Biochemist: The target is a cytoplasmic protein from Gammaproteobacteria, possibly just one domain of it: MLNKLLNSFTSDFTMITMTGQSVTLSQVKMMFSQNIGTRAGLKIEIDECEVITSNEEEVVLRYREKQTQNGNSHCRWSVVIISFSDGHPRWRYLHETAISA

The starting nanobody, numbered sequentially like the target, is: EVQLVESGGGLVQPGGSLRLSCAASGRISNLNIMGWYRQAPGKGRELVAGILSAGPVGGYADSVKGRFTISRDNAKNTLYLQMNSLRPEDTAVYYCAFNWLSFSAILYGDYDYWGQGTLVTVSS

Predicted complex (target, then binder):
Amino acid sequence: MLNKLLNSFTSDFTMITMTGQSVTLSQVKMMFSQNIGTRAGLKIEIDECEVITSNEEEVVLRYREKQTQNGNSHCRWSVVIISFSDGHPRWRYLHETAISA
Amino acid sequence: EVQLVESGGGLVQPGGSLRLSCAASGRISNLNIMGWYRQAPGKGRELVAGILSAGPVGGYADSVKGRFTISRDNAKNTLYLQMNSLRPEDTAVYYCAFNWLSFSAILYGDYDYWGQGTLVTVSS
């Protein structure tokens, strides 16, 4: 499980959460171990996908994500950089913005 | 709840070609990453190629660049790997993989799906 997470991210991965926190890969490892299995029944829907820019090594995407659990829902925008520089698709950067209800 | 079924493996001579297919079914997001991995006898599983659902953006392992081509048909939810100029070292079980492009899915443990694999043997 942890090795799969490391293979999914570049070593310099960072993200900005919906609450404005800057998070590094080391902190993501801790979030993963603390949160796996904690959101039973979570339903994720993704739409509004747009390639903002791309080259041979990276792509920048924007998408909208709706999450629903136990009758409650919320939406967020995400901007993500996915790297292919070593041939493996890896998360390099994620920026989330909450969408007000 | 994504299911992946590979096909197209077999025995082929060096220099030959094969085309692998992977049919995906279940809850398929509009934004995902699919890829081909392979595992040779006695070795670890390694990436061959990956491709995004959003446009034909993907990457290849150095060992297959110029010989293999990954593609997908989003209408059929099917991933392909065209393998040309095959070598004995390409002998492996080839696995299809699917990953939702959602950090929440990864964080909460619902992010990777794998097929059962299809055997490719390259020998004279």

Structural biologist: All structures and binding effects here are computed predictions, not experimental findings.

Biochemist: Does the binder edit A54->G do anything to binding?

Structural biologist: Yes, it is predicted to weaken it. A54, in CDR2, grazes target V51 and L61, while glycine reaches only V51. Binder V57 also comes off target V59, so losing the methyl group may loosen the surrounding loop.

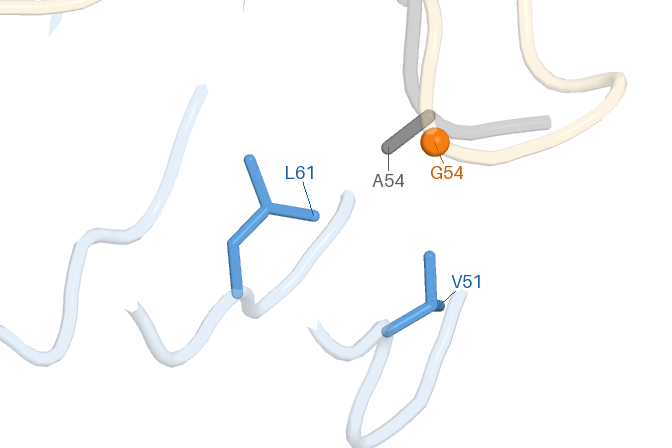
A54->G near target V51 and L61, with the old side chain gray, the new one orange and target residues blue. The close-ups each come from a single predicted structure, whose polar contacts are dashed; only those that persist from model to model count as bonds in the text.

Biochemist: What's the verdict on R27->G/F103->R: tighter, looser or the same?

Structural biologist: Far looser in the prediction, with no reliable bound arrangement. R27 in CDR1 only skims target I44, but F103 in CDR3 nestles among target F9, M15, V28, M31, W91 and L94. A charge in that oily pocket is the likelier problem, though the edits aren't tested separately.

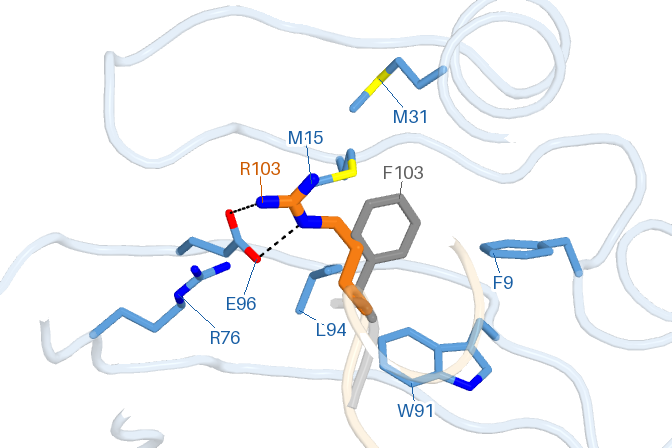
F103->R with target F9, M15, M31, W91 and L94.

Biochemist: Would ordering L101->Y give me a better binder?

Structural biologist: No, a worse one is expected. Like leucine, tyrosine at this CDR3 position rests against target I82 and W91. However, binder L52 loses target V59 and binder L107 loses target N35, suggesting that the larger ring disturbs the fit elsewhere.

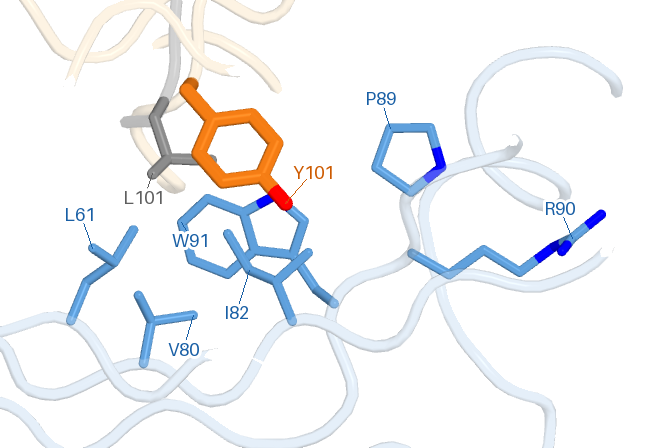
L101->Y with target I82 and W91.

Biochemist: Does F103->L/A105->G retain less affinity than the parent sequence?

Structural biologist: Yes, it is predicted to retain less. Leucine stays in the pocket but no longer reaches target V28 or M31, while position 105 brushes target I44 either way. Binder I106 and L107 also lose packing, despite a new salt bridge from binder D112 to target K4. An underfilled pocket or a more flexible CDR3 could be responsible.

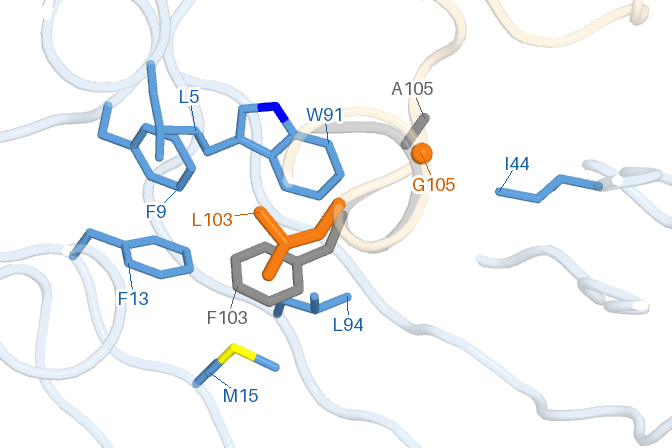
F103->L/A105->G with target F9, M15, I44, W91 and L94.

Biochemist: Would F103->Y bind more weakly or more strongly?

Structural biologist: More weakly, the model suggests. Tyrosine keeps target M15, V28, W91 and L94 but gives up F9 and M31. Its hydroxyl is probably awkward to bury here. Binder D62 also comes near the like-charged target D86.

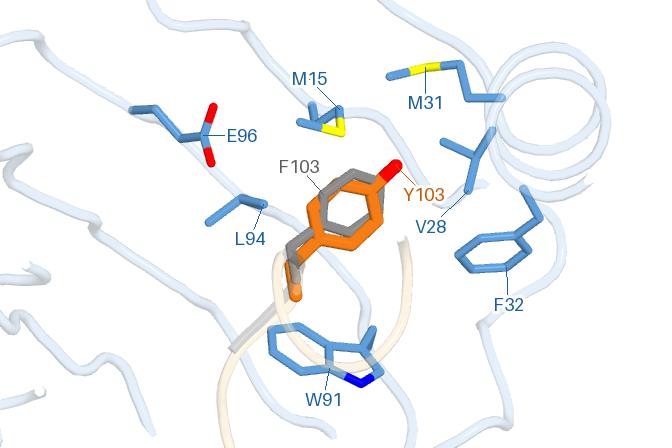
F103->Y with target M15, V28, M31, W91 and L94.

Biochemist: After D110->N, does the binder attach better than before?

Structural biologist: Yes, it is predicted to attach better, so this becomes the parent sequence. The edit removes a negative charge from CDR3, yet neither residue holds a steady contact with the target. Binder I106 trades target F9 for F32, but the contacts don't really explain the gain.

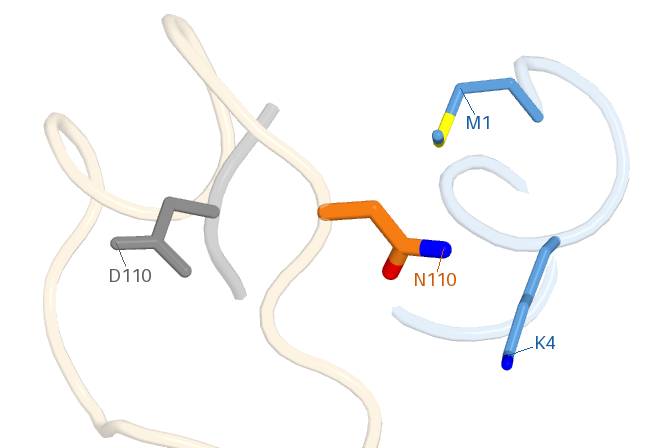
D110->N with target M1 and K4.

Biochemist: Does L107->I/Y108->F change binding at all?

Structural biologist: Yes, it weakens the computed binding. In CDR3, position 107 still lies against target M31, F32 and N35. Position 108 still meets target N35, R39 and L42 and keeps its backbone hydrogen bond with G37. With the same partners throughout, the cause is unclear; altered branching or the missing hydroxyl might matter.

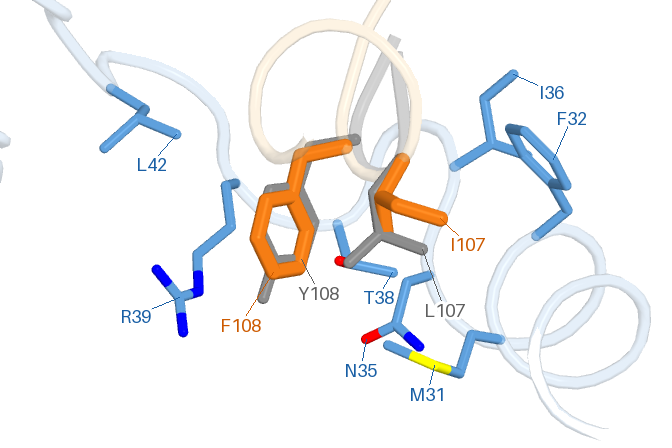
L107->I/Y108->F with target M31, F32, N35, R39 and L42.

Biochemist: Is I106->L tighter, looser or the same?

Structural biologist: About the same in the model, so the parent sequence stays. Both side chains cover target F32 and W91, with leucine exchanging target L5 for N7. Binder L31 gains target L61 and binder Y60 forms a backbone hydrogen bond with target G87, without evident benefit.

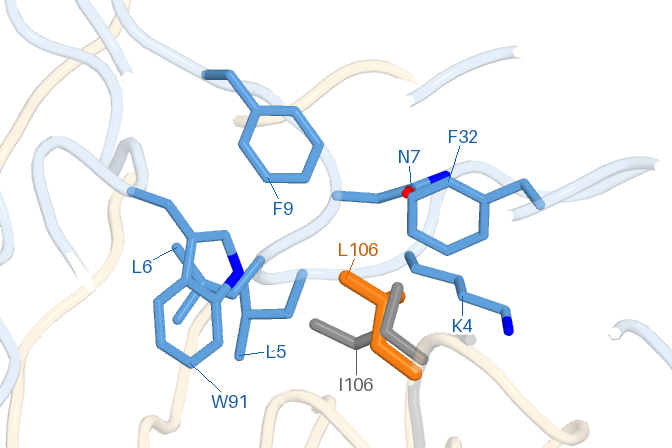
I106->L with target L5, N7, F32 and W91.

Biochemist: Would I get a better binder by ordering L52->I/S104->A?

Structural biologist: Yes, a better one is predicted, and both edits carry forward. In CDR2, isoleucine keeps target V59 and F84 and adds L61. In CDR3, alanine gives up serine's hydrogen bond to target Q67 and only lightly touches that area. Binder L101 gains target Y63, and binder I106 regains target F9. Better hydrophobic packing may outweigh the lost bond, but neither edit can take sole credit.

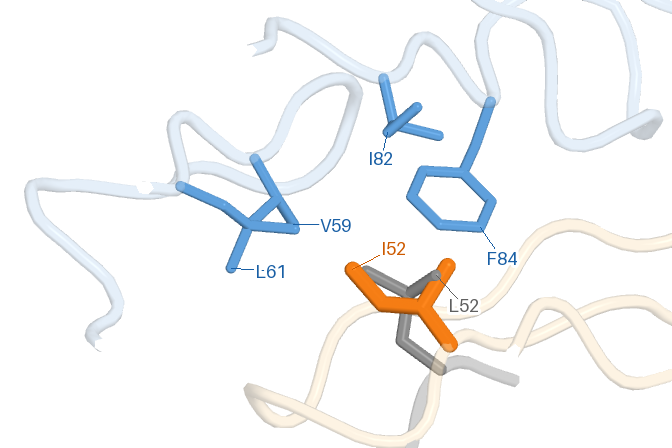
L52->I with target V59, L61, I82 and F84.

Biochemist: Does S102->T/Y111->L hold less affinity than that new parent sequence?

Structural biologist: Yes, far less predicted affinity. Threonine leans on target I46 instead of making serine's hydrogen bond to target E65. Leucine keeps neither tyrosine's bond to the target L42 backbone nor its packing on I44. Beyond these CDR3 sites, binder N30 loses its bond to target I46, and binder L101 its bond to target Y63. The pair seems to unravel a polar network that positions the loops.

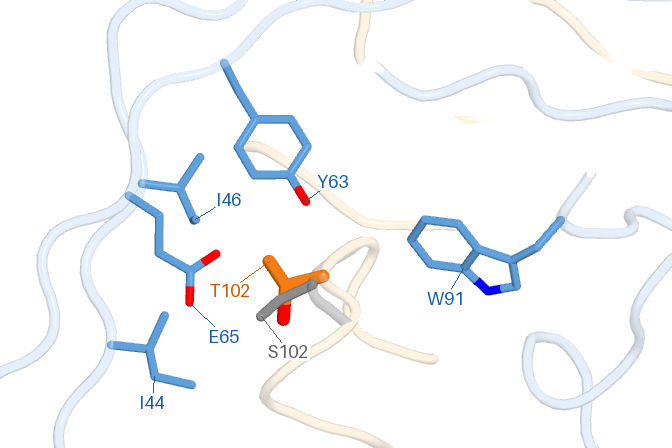
S102->T with target I44, I46, Y63 and E65.

Biochemist: Would G58->T make binding weaker or stronger?

Structural biologist: Weaker, going by the prediction. Either residue at this CDR2 position just grazes target F84. Binder Y60 gains a backbone hydrogen bond with target G87, but binder L101 loses both its hydrogen bond and its packing with target Y63. Threonine's stiffer backbone may alter how the binder sits.

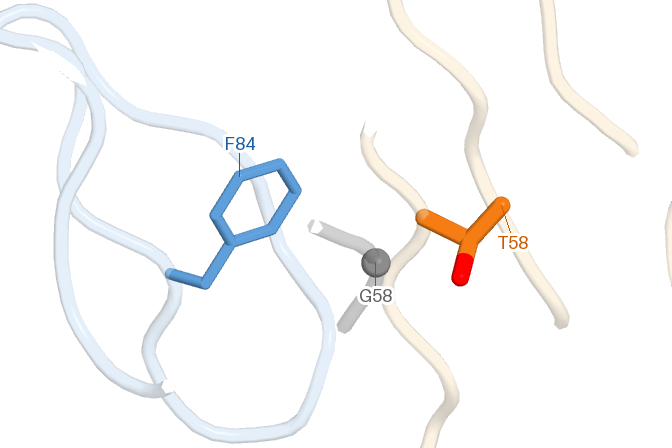
G58->T beside target F84.

Biochemist: With I33->L/D112->Y, does it attach any better?

Structural biologist: No, it is expected to attach less well. Position 33 in CDR1 rests on target P89 either way, but tyrosine at 112 in CDR3 abandons aspartate's salt bridge to target K4 and finds no steady partner. Binder L31 and L101 also lose packing, although binder Y108 gains a hydrogen bond to target R39. The lost charge pair is a plausible, unproven cause.

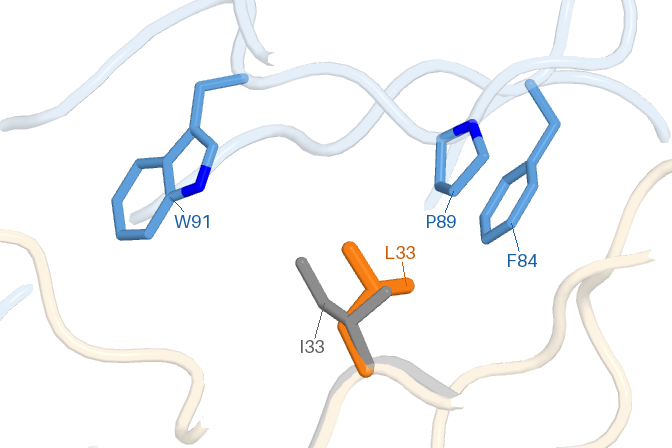
I33->L with target F84, P89 and W91.

Biochemist: Does I33->F/L107->H have any effect on binding?

Structural biologist: Yes, it greatly weakens predicted binding. Phenylalanine keeps target P89 and adds L6. Histidine keeps target F32 but leaves M31 and N35, meeting F9 and hydrogen bonding to W91 instead. Binder N30 and L101 lose their bonds to target I46 and Y63. Extra bulk at 33, or a polar ring against the target's largely greasy helix face, may pull the interface out of register.

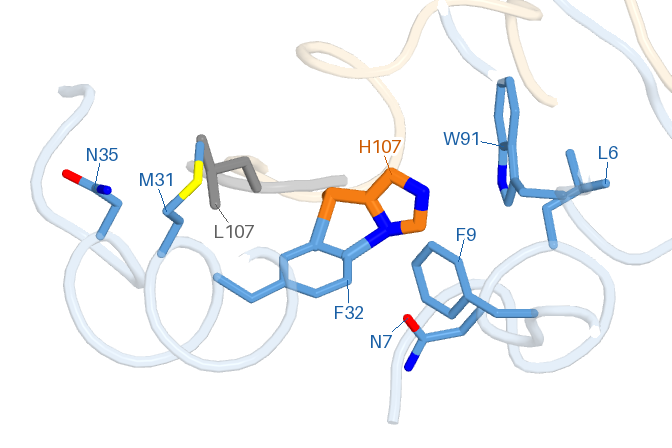
L107->H with target F9, M31, F32, N35 and W91.

Biochemist: And the verdict on G59->R/L101->V?

Structural biologist: Much the same computed binding, so neither edit is kept. Where glycine in CDR2 hardly meets the target, arginine lies against target F84 and hydrogen bonds to S54 and the backbone of N55 and E56. The shorter valine still touches target Y63 and W91 but loses I82 and the hydrogen bond to Y63. Gains and losses may cancel.

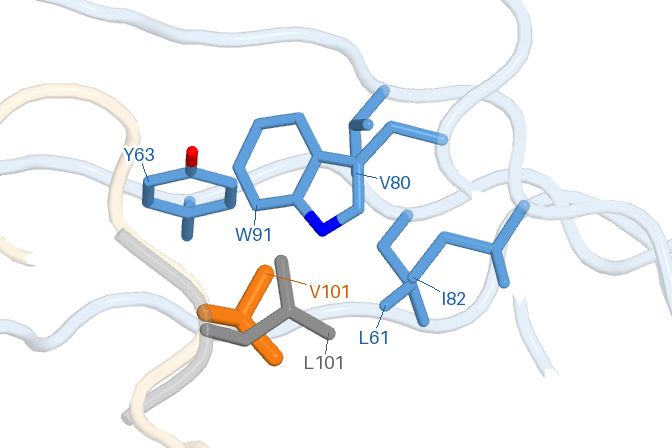
L101->V with target Y63, I82 and W91.

Biochemist: Would ordering G50->K/L101->I get me a better binder?

Structural biologist: No, the prediction is for a worse one. Lysine puts a long, charged chain against target F84, where glycine in CDR2 made only glancing contact. Isoleucine keeps target I82 and W91 but swaps Y63 for L61. The whole binder shifts, with its I33, framework L47 and I52 leaving target P89, H88 and F84, respectively. Crowding at 50 could explain this, though isoleucine may contribute.

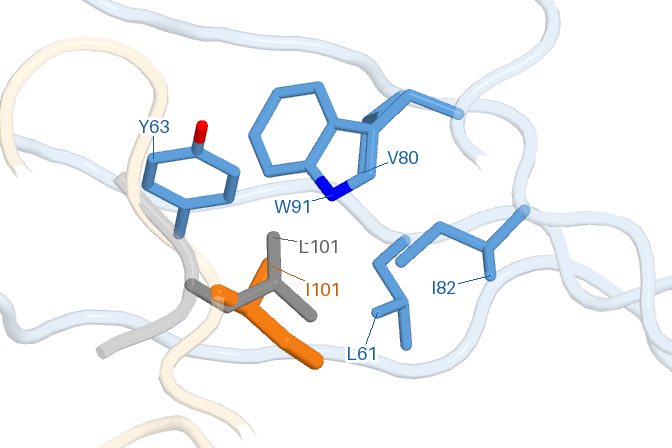
L101->I with target L61, Y63, I82 and W91.

Biochemist: On the current parent sequence, does F103->Y retain less affinity?

Structural biologist: Yes, less again in the model. This time tyrosine keeps target F9 but loses M31 and F32. On both backgrounds it gives up M31, which supports the idea that this pocket prefers a ring without a hydroxyl.

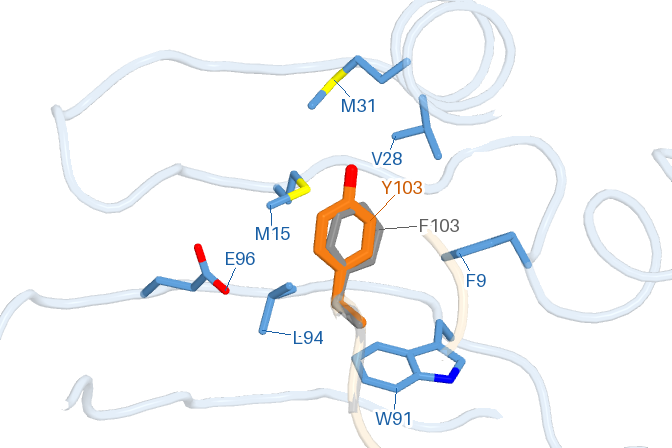
F103->Y with target F9, M15, V28, M31, W91 and L94.

Biochemist: Would V57->N/G58->T bind more weakly or more strongly?

Structural biologist: More strongly, by the prediction, and it becomes the parent sequence. In CDR2, asparagine gives up valine's contact with target V59, keeps F84 and hydrogen bonds to the backbone of target N55. T58 just brushes target F84, while binder P56 settles against target S54. Since G58->T alone fares worse, asparagine appears to make the difference, perhaps by anchoring the loop, though it isn't tested without threonine.

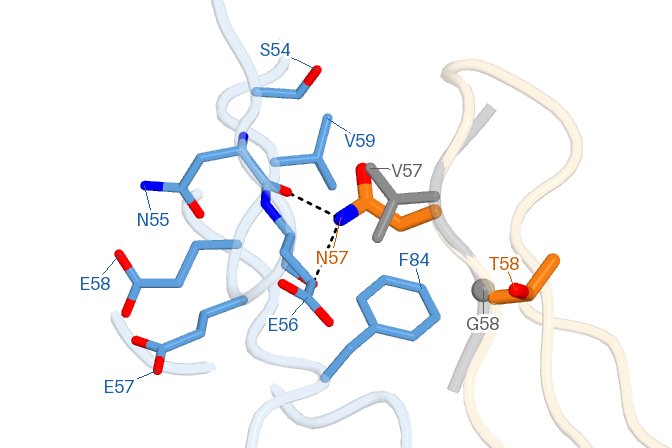
V57->N/G58->T with target S54, N55, V59 and F84.

Biochemist: Does I106->L make this version attach better?

Structural biologist: No, modelled binding is about as before, and isoleucine stays. Leucine keeps target F9, F32 and W91 and adds L5. This patch seems to accept either isomer.

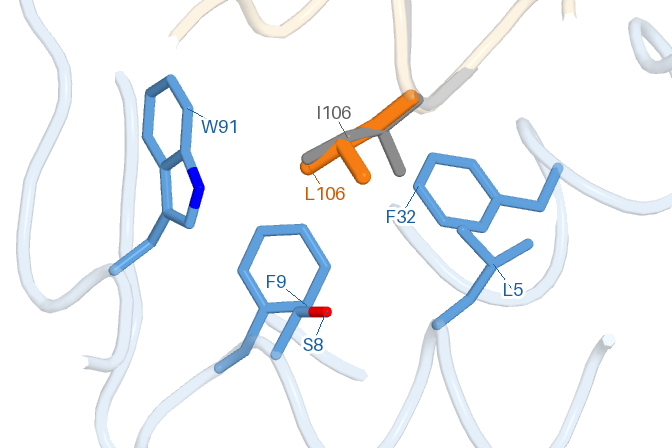
I106->L with target L5, F9, F32 and W91.

Biochemist: Which design is best overall?

Structural biologist: The one carrying L52->I/V57->N/G58->T/S104->A/D110->N. It is predicted to bind far better than the start, with a confidently modelled interface: EVQLVESGGGLVQPGGSLRLSCAASGRISNLNIMGWYRQAPGKGRELVAGIISAGPNTGYADSVKGRFTISRDNAKNTLYLQMNSLRPEDTAVYYCAFNWLSFAAILYGNYDYWGQGTLVTVSS

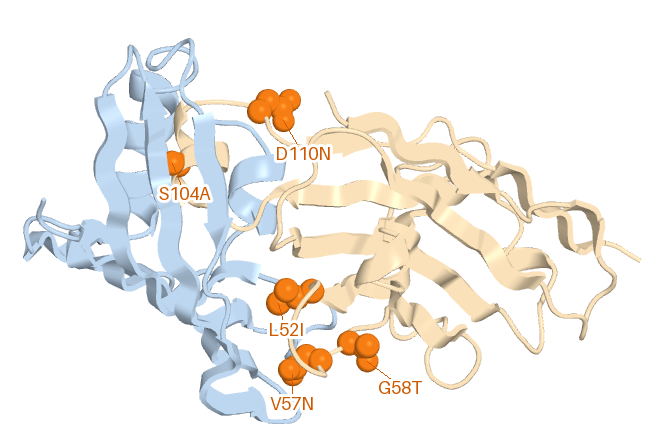
The whole final complex, with the target pale blue, the binder pale orange and side chains that differ from the start as orange spheres.

Biochemist: So what does this target want from a binder?

Structural biologist: The predictions favor a hydrophobic CDR3 core. Binder F103 fills the pocket around target M15, V28, M31 and W91. Beside it, binder L101 covers target Y63 and I82, isoleucine or leucine at 106 meets target F9 and F32, and binder L107 and Y108 lie around target N35.

They also favor keeping the polar anchors: binder S102 to target E65, binder Y111 to the target L42 backbone and binder D112 to target K4. In CDR2, the preferred design has binder I52 against target L61 and F84, and binder N57, alongside T58, bonding to the target N55 backbone. Binder position 110 does better as asparagine than aspartate.

They argue against tyrosine at 101 or 103, glycine at 54 and threonine at 58 on its own. With less certainty, because those edits come in pairs, they also discourage a charged or smaller residue at 103, histidine at 107 and bulk at 33 or 50.